# Fitting an antibody around a loop glutamate

A glutamate sits in a loop between helices on our target, a Cro/CI family transcriptional regulator from Bacillales. Both chains of the starting antibody Fv meet at this residue. Every structure and change in binding described here comes from computation, not measurement.

Target sequence: MLKNSVREFRARFRFSQQDLADKIGVTRQTIGLIEKGDYAPSVTLALKIAAAFEVPVEEVFRLEGEI

Starting antibody: VH: QVQLVQSGAEVKKPGASVKVSCKASGYNFTNTFINWMRQAPGQGLEWMGWIYTLLALTKYADKFQGRVTFTLDTSISTAYMELSRLRSDDTAVYYCARRRRDQYALDYWGQGTLVTVSS VL: DVVMTQSPLSLPVTLGQPASISCRSSQSLVDFRGITYLHWYLQKPGQSPQLLIYKASNRASGVPDRFSGSGSGTDFTLKISRVEAEDVGVYYCMQNIQSPYTFGQGTKLEIK

Backbone model:
Amino acid sequence: MLKNSVREFRARFRFSQQDLADKIGVTRQTIGLIEKGDYAPSVTLALKIAAAFEVPVEEVFRLEGEI
Amino acid sequence: QVQLVQSGAEVKKPGASVKVSCKASGYNFTNTFINWMRQAPGQGLEWMGWIYTLLALTKYADKFQGRVTFTLDTSISTAYMELSRLRSDDTAVYYCARRRRDQYALDYWGQGTLVTVSS
Amino acid sequence: DVVMTQSPLSLPVTLGQPASISCRSSQSLVDFRGITYLHWYLQKPGQSPQLLIYKASNRASGVPDRFSGSGSGTDFTLKISRVEAEDVGVYYCMQNIQSPYTFGQGTKLEIK
């Protein structure tokens, strides 16, 4: 199960969902779905999100309950 | 042992460009952040930005936006910083530094590259 | 931008005596996970900066235990328990909780 801290990191950087969406080239709706856990981003998108937050990808996205 | 080795000192005229190299060794160059800083003579340190080596994603400090470009040649584990439209107040020692993932700090710095801009 | 303010800017110290350097940030450097994005560097004369302390209180590899860091939120302190001749140089605090990364003005430590 993919968990994420996108909302928390957005708050740290003072990004609205739209601000983050603009930075990484997706829609605000896509950011909302990712935050809810309803959409698993591609590896490339996950890496772009993590780079925008200046942290490694595994600090933003985590697998829980799986091997 | 981790090393960042920079290109040698340069003397430039106003309006020119300079490209400083930063060759990494002793660690996996990919999936790291290379940061660039500068230090004018007798002054403190100023951050210029970073490049994320996996995707060549960049962040530039607003002050340098439009004049600075970071690039990579991953085949030789090297990062580059190019600063254009040089002016005399760009005279400084330029540093590259690695950002370590789990410490967030700039833990290894290059030896510095003096760029002198004079008419 | 996060403003980093160091004090003192000049620190003459007698060999073998303690030294203390203060760094204050214009906003909290602690994230939602409790991680503190405050780091200390020493730039010895003629050299590039070297990491001393990361995340406020952790000594970098090879840094003697006479160096310690403390503080939280916006107020941070670097302490040297017994100053040695090799400790001469300029000390910088740096934040990287957000861009642009910013440094304090530097504290020049010298032996009087």

Numbering runs sequentially along each chain, rather than by an antibody scheme. The glutamate is target Glu54. Nearby, the heavy chain covers target Ala51, while the light chain surrounds target Arg12.

## Around target Ala51 and Glu54

When heavy-chain phenylalanine 33 to tyrosine and arginine 99 to lysine enter the starting design, predicted binding improves. Tyr33 still rests against target Glu54, and now also touches target Ala51, whose backbone suits its added hydroxyl as a hydrogen-bond partner. Lys99 keeps arginine's bond to the Glu54 backbone. Neighbouring contacts shift too, and neither mutation can take sole credit. This mutant becomes the incumbent, the design that further mutations build on.

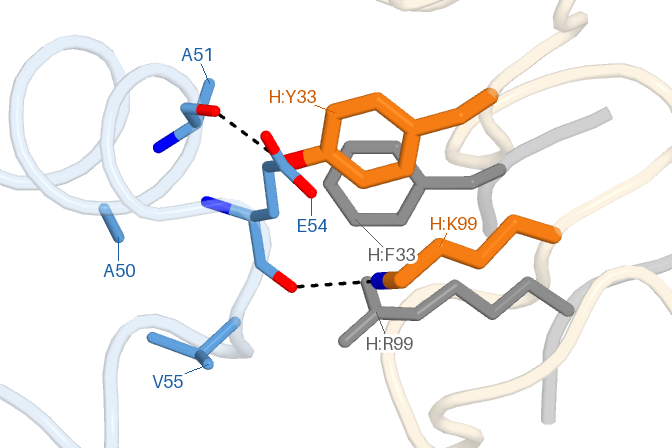
Heavy-chain phenylalanine 33 to tyrosine and arginine 99 to lysine, with old side chains gray, new ones orange, and target residues, including Ala51 and Glu54, blue. Throughout, dashed lines are the polar contacts of just the one model drawn; some don't hold up in repeat predictions, and the text doesn't count them.

Against the incumbent, heavy-chain tyrosine 52 to arginine with light-chain asparagine 96 to threonine is predicted to make a far poorer binder. Tyr52 lay against target Ala51, and the Asn96 backbone bonded to target Arg12. The mutant cannot be placed reliably, so its contacts offer no explanation.

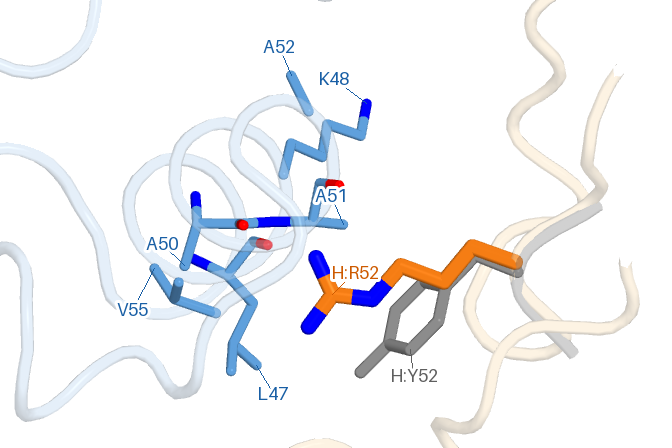
Heavy-chain tyrosine 52 to arginine, overlaid on the earlier pose near target Lys48 and Ala51.

The light-chain tyrosine 101 to arginine mutant brings no clear predicted gain or loss. A salt bridge to target Glu54 replaces a hydrogen bond and packing there, apparently an even trade. Tyr101 stays.

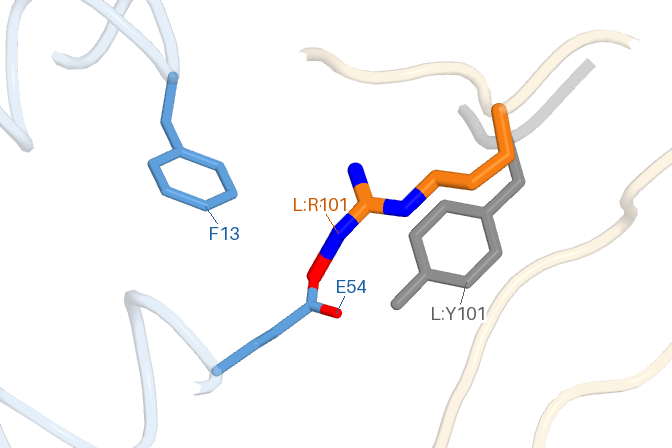
Light-chain tyrosine 101 to arginine, beside target Phe13 and Glu54.

## From the target's phenylalanines to Glu54

When heavy-chain threonine 58 to glutamine and light-chain arginine 33 to tyrosine are introduced, modelled binding declines. Position 58 holds target Lys23 through its backbone either way. Light-chain Tyr33 gains hydrogen bonds to target Ser5, Arg62 and the Glu59 backbone, but gives up arginine's salt bridge with Glu59. Light-chain bonds to target Arg12 and Arg14 also vanish, and these losses may outweigh the gains.

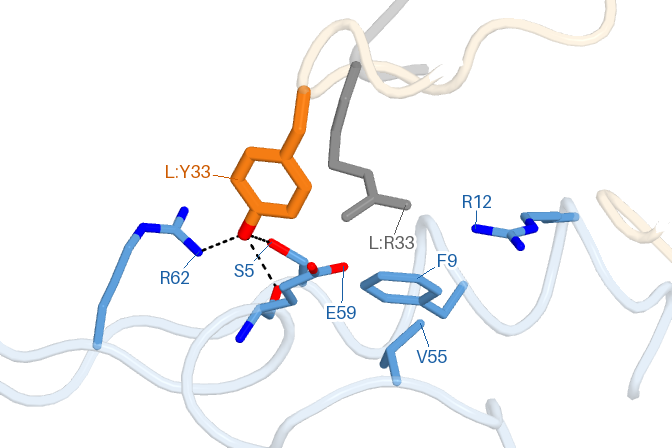
Light-chain arginine 33 to tyrosine, among target Ser5, Phe9, Glu59 and Arg62.

The mutant pairing heavy-chain tyrosine 33 to leucine with light-chain serine 99 to phenylalanine is dropped for weaker predicted binding. Phe99 reaches target Phe13 and Phe15, which serine did not. Leu33, however, has no hydroxyl and loses its hold on target Ala51, plausibly the greater cost.

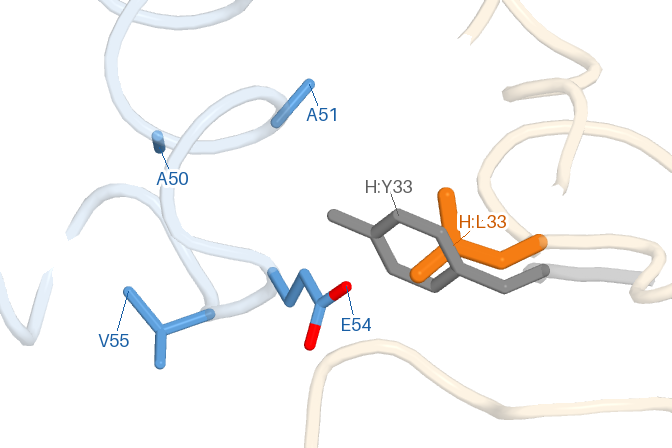
Heavy-chain tyrosine 33 to leucine, near target Ala51 and Glu54.

Against the incumbent, light-chain serine 99 to tyrosine is predicted to make a better binder. Serine only grazed target Arg14 and Glu54. Tyrosine settles against target Phe13 and Phe15, hydrogen-bonds to Glu54, and bonds to Arg14 through its own backbone. A ring with a polar tip seems well suited to this spot, where greasy side chains adjoin an acid. The mutation is carried forward.

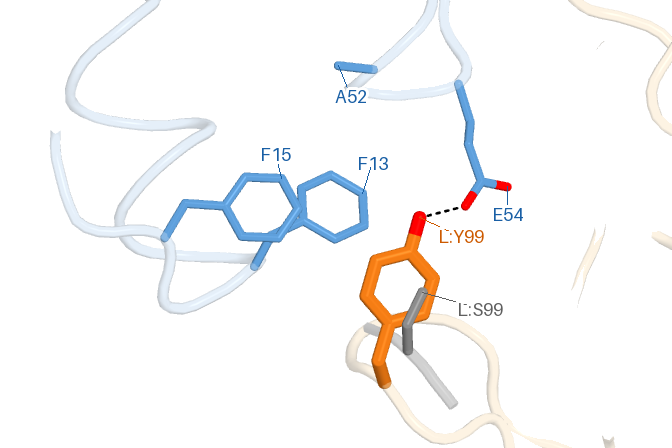
Light-chain serine 99 to tyrosine, with target Phe13, Phe15 and Glu54.

When heavy-chain tryptophan 50 to tyrosine and aspartate 102 to tyrosine are added, computed binding falls. Tyr102 makes fuller contact with target Pro56, but Tyr50 lacks tryptophan's hydrogen bond to target Glu54. The indole may position its donor better than tyrosine can.

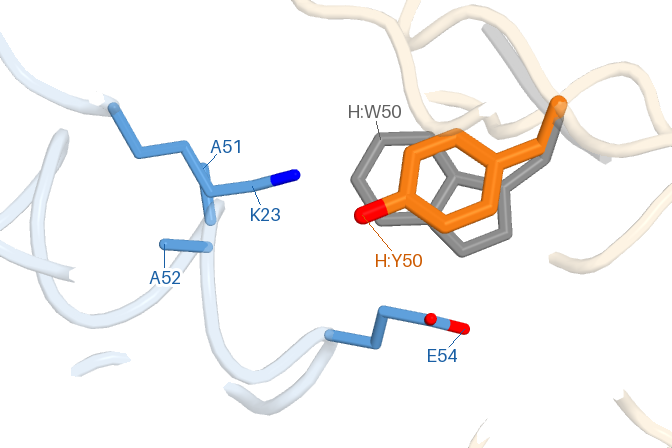
Heavy-chain tryptophan 50 to tyrosine, near target Ala52 and Glu54.

The mutant combining light-chain tyrosine 99 to arginine and tyrosine 101 to arginine is discarded, with far weaker predicted binding. Both arginines form salt bridges with target Glu54, while position 99 loses target Phe15 and Arg14. Arg101 alone was tolerated earlier, so suspicion falls on Arg99 or on crowding positive charges together.

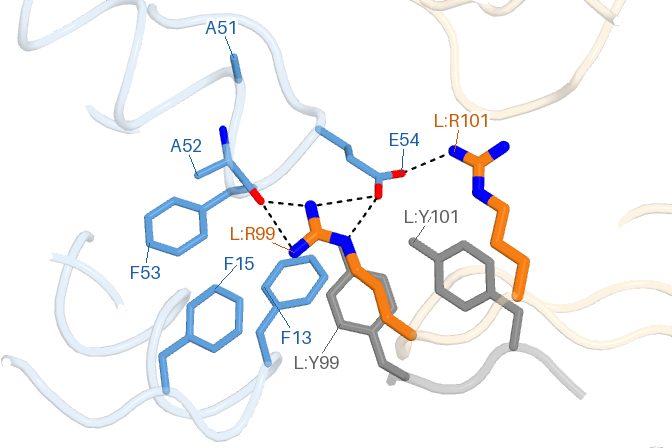
Light-chain tyrosines 99 and 101 to arginine, with target Phe13, Phe15 and Glu54.

Heavy-chain tyrosine 33 to histidine with light-chain arginine 33 to phenylalanine is expected to bind far more poorly than the incumbent. No trustworthy bound structure emerges. Phenylalanine cannot reproduce the salt bridge to target Glu59, but blaming that loss is only a guess.

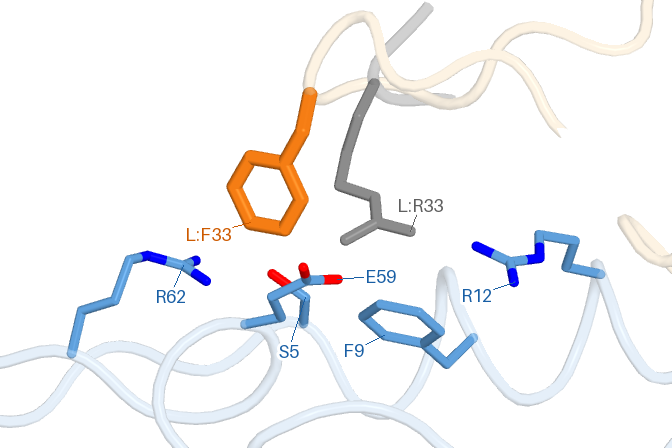
Light-chain arginine 33 to phenylalanine, near target Phe9, Arg12 and Glu59.

## Along the target from Lys48 to Pro56

When heavy-chain leucine 57 to asparagine is introduced, predicted binding weakens. Leucine covered target Lys23, Ala51 and Ala52, whereas asparagine merely brushes Ala51. Light-chain Tyr99 also loses its bond to target Arg14. The alanine methyl groups probably favor a nonpolar neighbour over an amide.

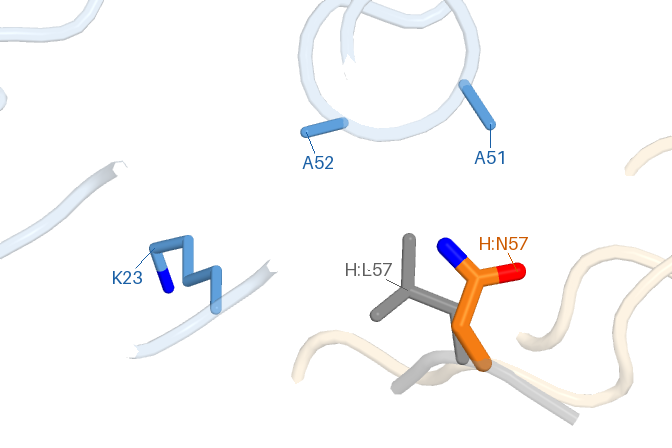
Heavy-chain leucine 57 to asparagine, beside target Lys23, Ala51 and Ala52.

The mutant with heavy-chain arginine 101 to glutamine and light-chain tyrosine 99 to histidine is a keeper, predicted to bind better. Gln101 preserves the bond to the target's Val55 backbone and adds packing against Val55 and Pro56. His99 lets go of target Phe15 and Arg14 but retains Phe13 and the Glu54 hydrogen bond. A closer heavy-chain fit may explain the gain, though neither mutation is tested alone. Both join the incumbent.

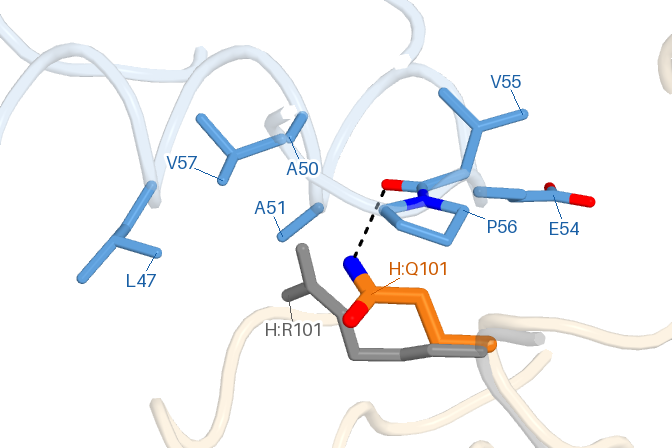
Heavy-chain arginine 101 to glutamine, near target Val55 and Pro56.

Against this incumbent, heavy-chain tyrosine 33 to histidine with leucine 55 to glutamate is predicted to give a poorer binder. His33 reproduces tyrosine's contacts, and Glu55 still leans on target Lys48. Heavy-chain Gln101 loses target Val55, yet heavy-chain Lys99 gains a salt bridge with target Glu54. The contacts do not clearly explain the decline.

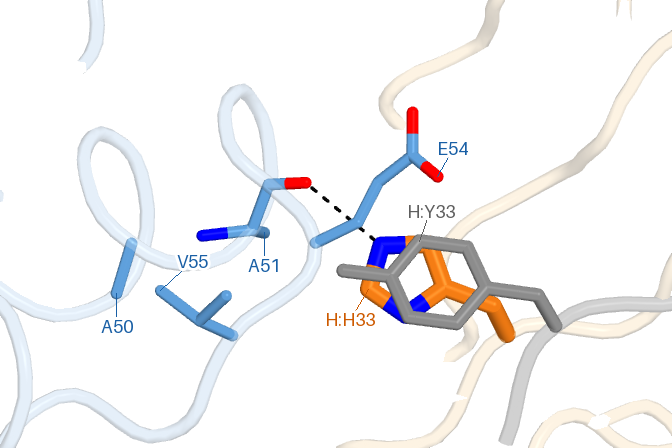
Heavy-chain tyrosine 33 to histidine, with target Ala51 and Glu54.

When heavy-chain lysine 99 to arginine restores the starting residue, modelled binding holds about steady. Either side chain donates a hydrogen bond to the target's Glu54 backbone, and arginine's extra packing brings no evident benefit. Lys99 stays, though the tie hints that heavy-chain Tyr33 mattered more in their joint gain.

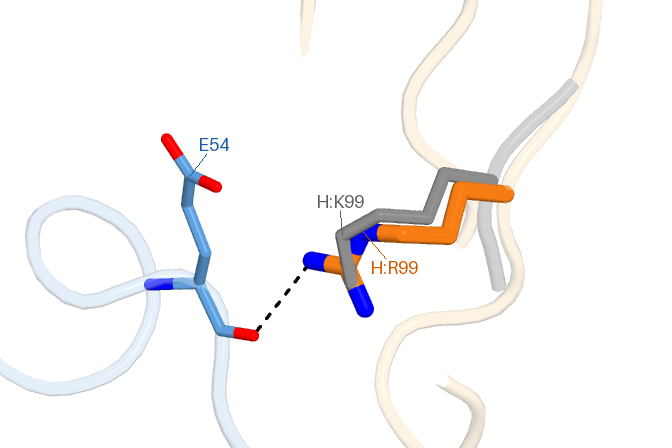
Heavy-chain lysine 99 to arginine, beside target Glu54.

## The flanks at target Arg12 and Lys48

The mutant carrying heavy-chain leucine 55 to isoleucine and light-chain aspartate 31 to arginine is dropped, with a large predicted loss. Leu55 rested on target Lys48, and Asp31 lay just within reach of target Arg12. An arginine there could repel Arg12, but the mutant's placement is too uncertain to tell.

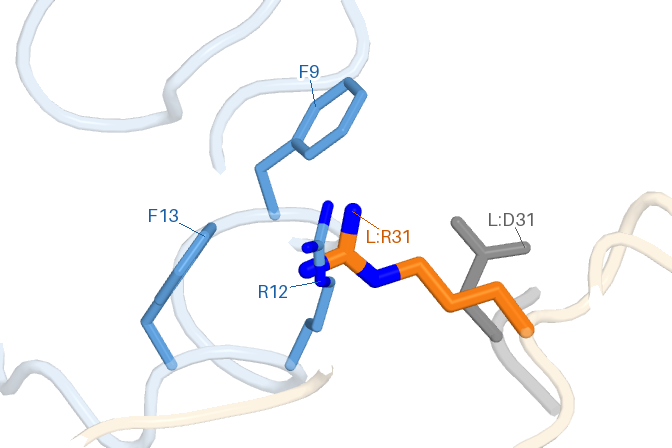
Light-chain aspartate 31 to arginine, overlaid on the earlier pose near target Phe9, Arg12 and Phe13.

Against the incumbent, heavy-chain tyrosine 52 to asparagine with leucine 55 to glutamate is predicted to leave a much poorer binder. Packing on target Ala51 and Lys48 dwindles to glancing contact. Trading a ring and a greasy side chain for polar ones probably leaves this helix poorly covered.

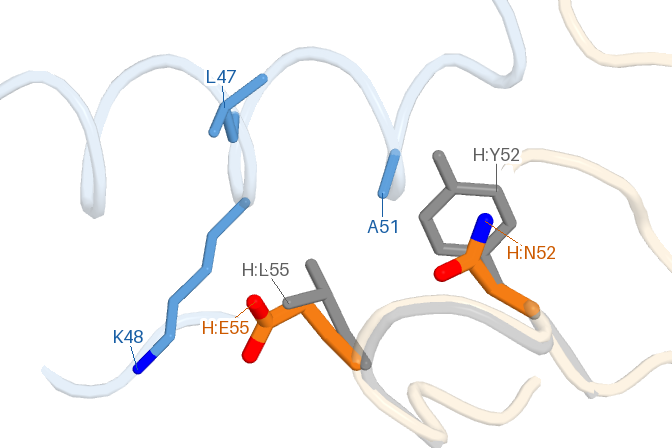
Heavy-chain tyrosine 52 to asparagine and leucine 55 to glutamate, near target Leu47, Lys48 and Ala51.

## The whole interface

The best design combines heavy-chain Tyr33, Lys99 and Gln101 with light-chain His99. It is predicted to bind far better than the start, through a confidently modelled interface.

Final antibody: VH: QVQLVQSGAEVKKPGASVKVSCKASGYNFTNTYINWMRQAPGQGLEWMGWIYTLLALTKYADKFQGRVTFTLDTSISTAYMELSRLRSDDTAVYYCARKRQDQYALDYWGQGTLVTVSS VL: DVVMTQSPLSLPVTLGQPASISCRSSQSLVDFRGITYLHWYLQKPGQSPQLLIYKASNRASGVPDRFSGSGSGTDFTLKISRVEAEDVGVYYCMQNIQHPYTFGQGTKLEIK

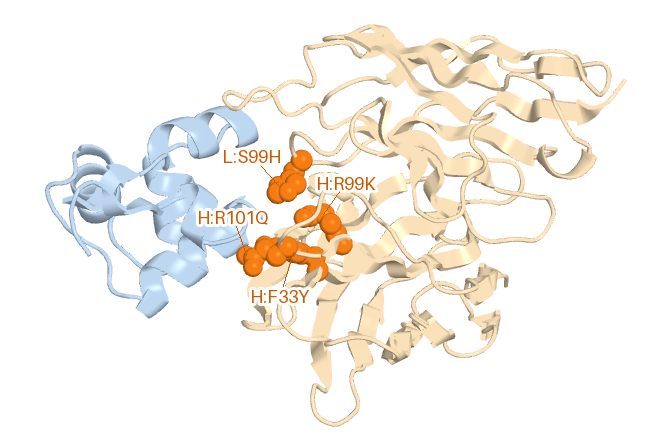
The final complex, with the target pale blue, the antibody pale orange, and side chains that differ from the start as orange spheres.

The predictions favor surrounding target Glu54 with rings that can hydrogen-bond: heavy-chain Trp50, light-chain Tyr101, and histidine or tyrosine at light-chain 99, which also meets target Phe13. They favor donors for the nearby target backbone too, with tyrosine at heavy-chain 33, lysine or arginine at 99, and glutamine at 101.

On the flanks, the preferred designs cover the target's Lys48 to Ala52 stretch with large, mostly nonpolar side chains: heavy-chain Tyr52, Leu55 and Leu57. They also keep light-chain Arg33 paired with target Glu59. The modelled results argue against polar replacements over the alanines, paired light-chain arginines at Glu54 and, more tentatively, extra positive charge beside target Arg12.